# Substitutions in an antibody Fv designed against a BON domain-containing protein

Target, a BON domain-containing protein from a Gemmataceae bacterium (possibly a single domain of it): MTLDTHECRIDPGCQEILDELEARVRNSLGGRLQDFRILRQDGCLILQGRATSYYVKQLAQHHVQACSELPVLANDIEVV

Starting Fv: VH: EVQLVESGGGLVKPGGSLKLSCAASGFTFSDYYMSWVRQTPEKRLEWVAMIDQLGFVQYYPDSVKGRFTISRDNAKNTLYLQMSSLRSEDTAMYYCARDDDDFNFDYWGQGTLVTVSA VL: DIQMTQSPASQSASLGESVTITCLASQTIGGGIAWYQQKPGKSPQLLIYAASNLADGVPSRFSGSGSGTKFSFKISSLQAEDFVSYYCQQNHQIPTTFGGGTKLEIK

Predicted complex (target, then binder):
């Protein structure tokens, strides 16, 4: 199984790279995803925000997973 | 005025490859997620790929993952589907579809037929 | 993956009658369902989204209802152009999936 997203591959080893990924996810989902944040904790990622649907919550996580080598520990995006 | 026009379908043998194209016009192509949806000879509809606005992330069901690659060229207003390792069950009409803000398929092309047969 | 079981697969009816088509989801999808019409030789067209909202330009004789796992699509006062095929789609969860379709035939 391969997600081939050449422009999306980001090494999240530094905060600037996480900020870029955060911005890409926000731009991709627009107003459907609000207050989106990626927190780094002990080599893992935690996702926060508010989504208009469960579909949007899944898309945000898949976007992060496709572009990051660090695992998502929790998806705390709230569906509102 | 929204138009989606698919091309590149044809007859291929199992194990072969094809690349489909979809020319988009009448809307700002780079503002939209785009999908490929196929319809089998039995008339079943199956989503097969989706790509975000700028092509950063692609999504596939397990049935085609690893064999199909969706891509886009926003400068040319064109969506692509590279298909490889084709099987007889891939025989279908392939539609280009635009995803709306709520991920419904609000515009579809006319389709291009792919037939996989020995 | 979420399976959508659409019934009936085929239905005969007369002009002016009402018909109801159902889709059952294998797990809850909230209200994340859309309905499409497909005329012979044409691509599908969106009729209803989010279970009950009519897409732009769709006549009011079409309606949708339901939540959770059971959804209905109704055509009131059937017109000649309505004797075509219909599909449901869940867009609650990736991968998005379709029902098997219903072909509506004039009696």

The site was largely helical. In the starting model, VH contacted target R24, S28, Y55, L59, H62 and H63, plus R32 in a loop, while VL CDR-L3 met target Y54, Y55, Q58 and L59. Binder residues are prefixed VH or VL and numbered sequentially along each chain; unprefixed residues belong to the target. All structures and binding effects were computed and would need experimental confirmation.

Trial 1. The binder bearing VH Y59->Q was predicted to underperform the starting design, the first incumbent. The CDR-H2 tyrosine had rested against L59 and H62, whereas the glutamine variant could not be placed reliably. The ring probably supplied a packing surface that a flexible amide lacked.

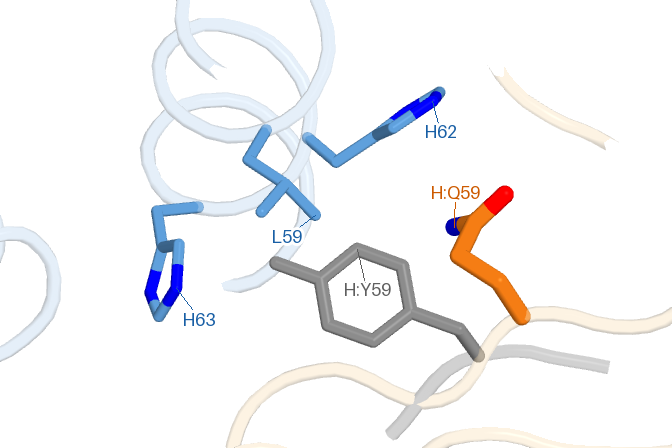
VH Y59->Q with target L59, H62 and H63 (old side chain gray, new one orange, target residues blue). Throughout, dashed lines are the polar contacts of just the one model drawn; the discussion ignores those that don't recur across predictions.

Trial 2. The VH Y33->T variant was expected to bind far worse than the incumbent. The CDR-H1 tyrosine had hydrogen-bonded to S28, and no dependable complex emerged without it. Threonine also carries a hydroxyl, but perhaps on too short a side chain.

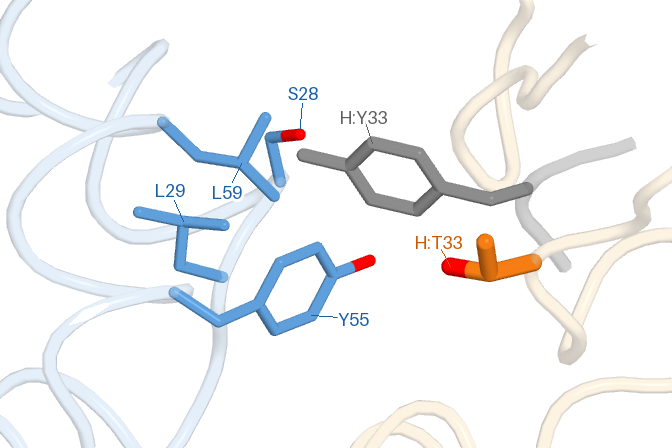
VH Y33->T with target S28, L29, Y55 and L59.

Trial 3. Of the incumbent and the VH F56->L variant, neither was the better predicted binder. Phenylalanine in CDR-H2 had packed against R24, which leucine only grazed, suggesting that this contact alone contributed little. Phenylalanine was retained.

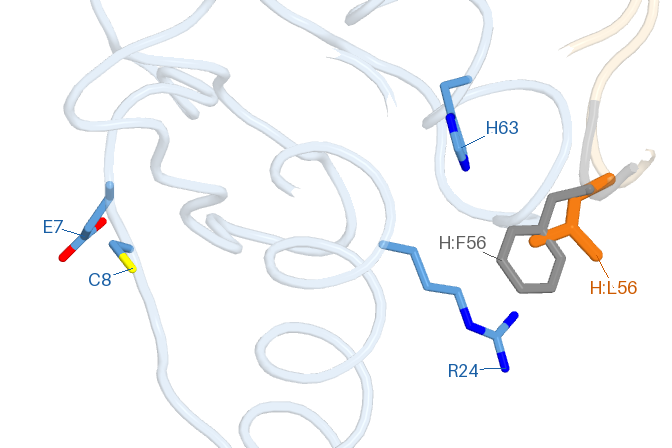
VH F56->L with target E7, C8, R24 and H63.

Trial 4. Modelling suggested that VH Y33->Q greatly hindered recognition of the target. The arrangement with tyrosine bonded to S28 again gave way to an uncertain placement. Since neither polar replacement served, the bulk and reach of the ring probably mattered.

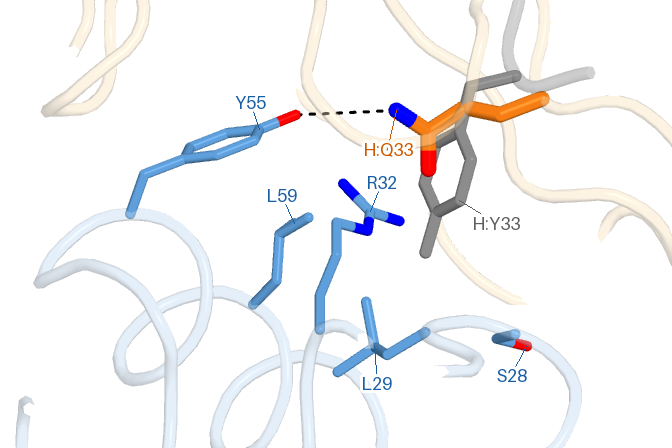
VH Y33->Q with target S28, L29, R32, Y55 and L59.

Trial 5. The binder bearing VH F56->W far outperformed the incumbent in the predictions and replaced it. Phenylalanine had contacted only R24; tryptophan covered R24, N27 and H63, its larger ring plausibly spanning more of the helical surface. Elsewhere, VH Y33 packed against S28 and moved its hydrogen bond to that residue's backbone, while VH Y59 gained one to the backbone of L59.

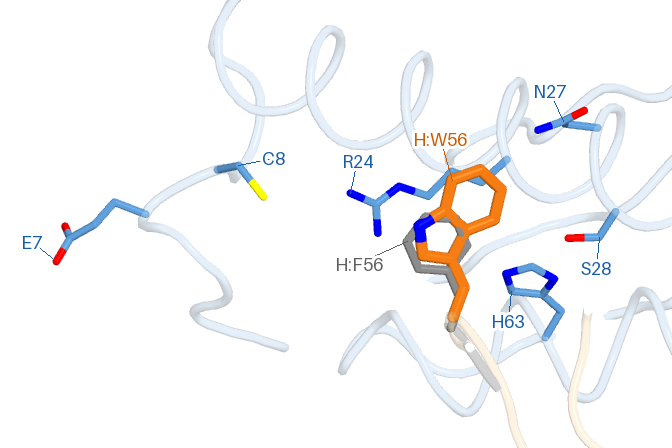
VH F56->W with target R24, N27, S28 and H63.

Trial 6. The VL Q93->S variant was predicted to bind better and became the incumbent. The CDR-L3 glutamine had by then lain against Y54; serine only brushed Y55 and Q58, but VL T96 gained packing with Y55. A smaller residue may have let the loop settle around that tyrosine.

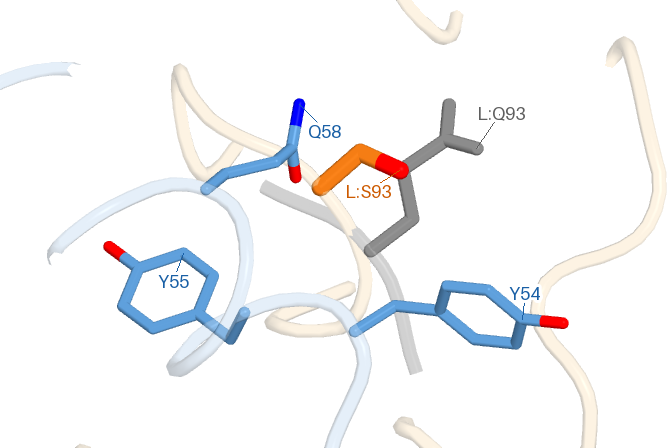
VL Q93->S with target Y54, Y55 and Q58.

Trial 7. Between the incumbent and the VH D101->E variant, the predictions favored neither, and aspartate stayed. Glutamate kept this CDR-H3 position's backbone hydrogen bond to R32 but lost the salt bridge, which therefore seemed dispensable.

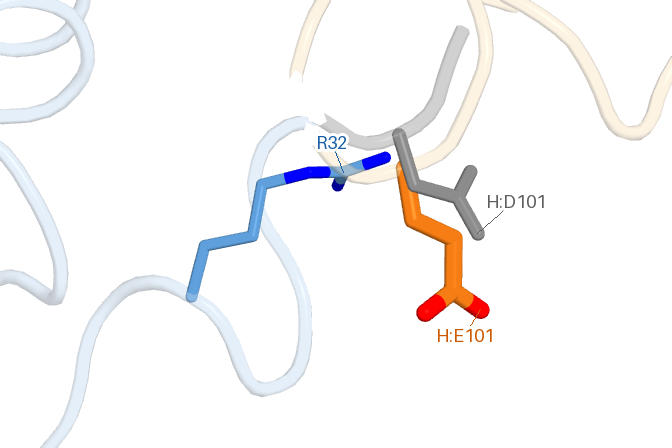
VH D101->E with target R32.

Trial 8. The model indicated that VH D52->E hindered recognition. The CDR-H2 aspartate had both hydrogen-bonded to and packed against S28; glutamate kept only the packing. VH Y33 also lost its bond to the S28 backbone, VH W56 its contact with N27, and VL T96 its contact with Y55. The extra methylene probably disturbed a close fit.

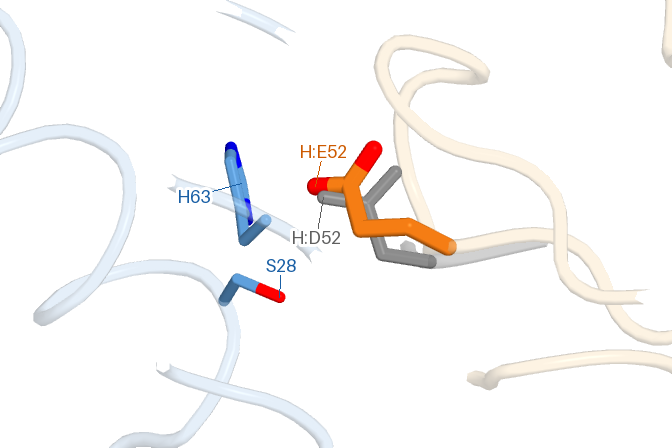
VH D52->E with target S28 and H63.

Trial 9. The binder bearing VH Y59->Q, now made in the current incumbent, was predicted to underperform it by a wide margin. Glutamine still contacted H62 and hydrogen-bonded to it, but gave up the packing on L59 and the bond to its backbone. The Fv shifted, VH Y33 rearranged its contacts, and VH D52 lost its bond to S28. The new polar contacts apparently could not replace the ring.

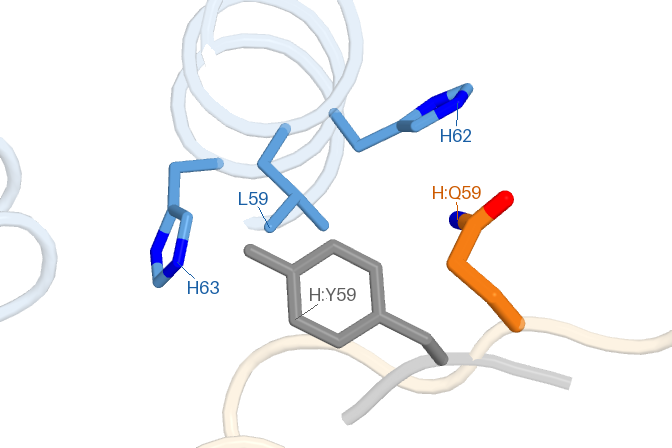
VH Y59->Q with target L59, H62 and H63.

Trial 10. The VH W56->E variant was expected to bind far worse. Glutamate stayed against R24 and formed a salt bridge with it, but no longer touched N27. Packing of VH D52 on S28 and VL T96 on Y55 also disappeared. Broad aromatic coverage seemed more valuable here than a complementary charge, which is costly to strip of water.

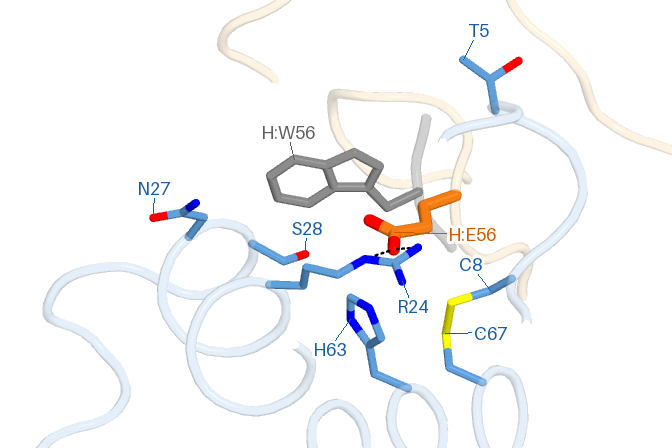
VH W56->E with target R24, N27, S28 and H63.

Trial 11. Of the incumbent and the VH M50->S variant, the better predicted binder was the incumbent, by far. The CDR-H2 methionine had packed against L59, whereas serine made no persistent target contact. VH Y59 lost its bond to the L59 backbone and VL T96 left Y55, although VH Y33 and VH Q53 gained contacts. Serine was probably too short and polar to cover the leucine.

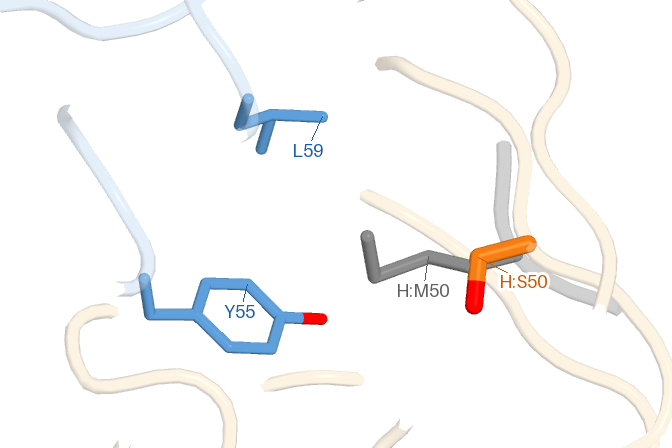
VH M50->S with target Y55 and L59.

Trial 12. Modelling suggested that VL S93->Y strongly impaired recognition. Tyrosine exchanged serine's glancing contacts with Y55 and Q58 for packing against Y54, while VH Y33 rearranged and VH D52 lost its bond to S28. Glutamine and tyrosine had both reached Y54 and both fared worse than serine, so bulk here may have compromised the wider fit.

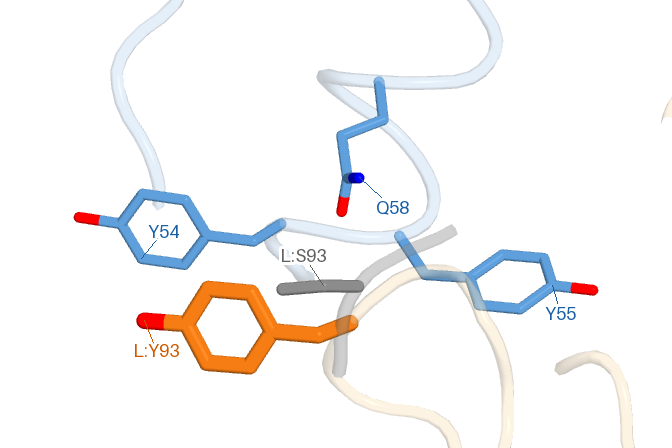
VL S93->Y with target Y54, Y55 and Q58.

Trial 13. The binder bearing VL N91->L was computed to outperform the incumbent and was carried forward. The CDR-L3 asparagine had scarcely reached Y55, whereas leucine packed against it. A nonpolar side chain of similar size probably suited the aromatic ring better than an amide.

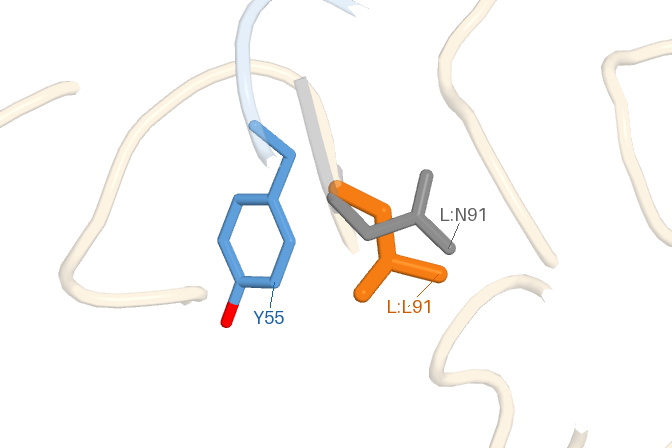
VL N91->L with target Y55.

Trial 14. The VH Y59->F variant was predicted to bind worse. Phenylalanine kept the packing on L59 and H62 and added H63, but without a hydroxyl it made no bond to the L59 backbone. VH Y33 and VH Q53 gained hydrogen bonds, while VH D52 lost packing with S28 and VH W56 with N27. Taken with the glutamine results, this implied that both ring and hydroxyl contributed.

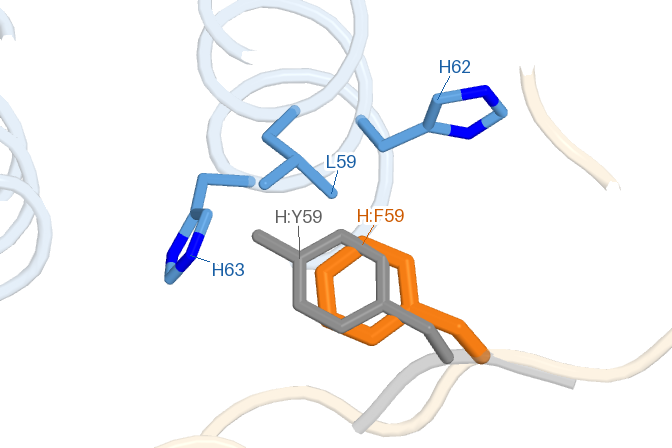
VH Y59->F with target L59, H62 and H63.

Trial 15. Between the incumbent and the VH F103->I variant, the predictions strongly favored the incumbent. The CDR-H3 phenylalanine had contacted R32, Y55 and L59 together, and the variant yielded no trustworthy binding mode. Although hydrophobic, the smaller, branched isoleucine presumably could not bridge these residues.

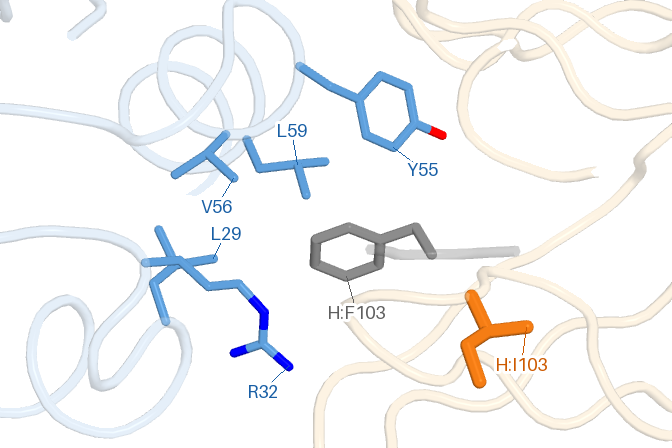
VH F103->I, with the variant overlaid on the earlier design's pose, beside target L29, R32, Y55, V56 and L59.

Trial 16. The model indicated that VH D101->A severely hindered recognition. Alanine only skimmed R32, losing both the salt bridge and the backbone hydrogen bond. Because glutamate had been tolerated without the bridge, an acidic side chain may have served mainly to hold the loop's backbone near R32.

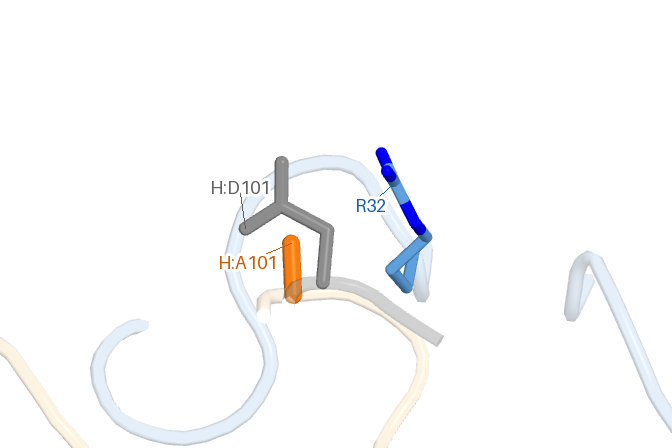
VH D101->A with target R32.

The best design combined VH F56->W, VL Q93->S and VL N91->L. It had a confidently modelled interface and was predicted to bind far better than the starting Fv.

Final Fv: VH: EVQLVESGGGLVKPGGSLKLSCAASGFTFSDYYMSWVRQTPEKRLEWVAMIDQLGWVQYYPDSVKGRFTISRDNAKNTLYLQMSSLRSEDTAMYYCARDDDDFNFDYWGQGTLVTVSA VL: DIQMTQSPASQSASLGESVTITCLASQTIGGGIAWYQQKPGKSPQLLIYAASNLADGVPSRFSGSGSGTKFSFKISSLQAEDFVSYYCQQLHSIPTTFGGGTKLEIK

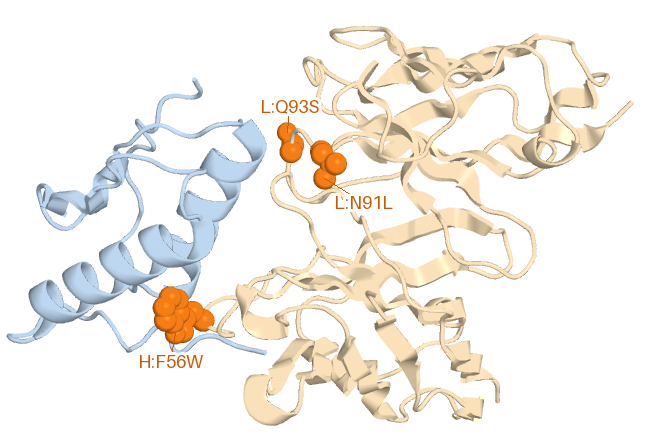
The final complex, with the target pale blue, the binder pale orange and side chains differing from the start as orange spheres.

Against this target, the predictions favored aromatic and nonpolar cover for Y55 and L59: phenylalanine at VH 103, methionine at VH 50, leucine at VL 91, and at VH 59 a tyrosine able to bond to the target backbone. Around R24, N27 and S28, they favored a broad tryptophan ring at VH 56, tyrosine at VH 33 and the short aspartate at VH 52. Either acidic residue at VH 101 suited R32, and a small serine was preferred at VL 93. They disfavored polar replacements for the aromatic or methionine contacts, even one offering a salt bridge, as well as added bulk at VH 52 or VL 93 and smaller aliphatic residues at VH 101 or VH 103.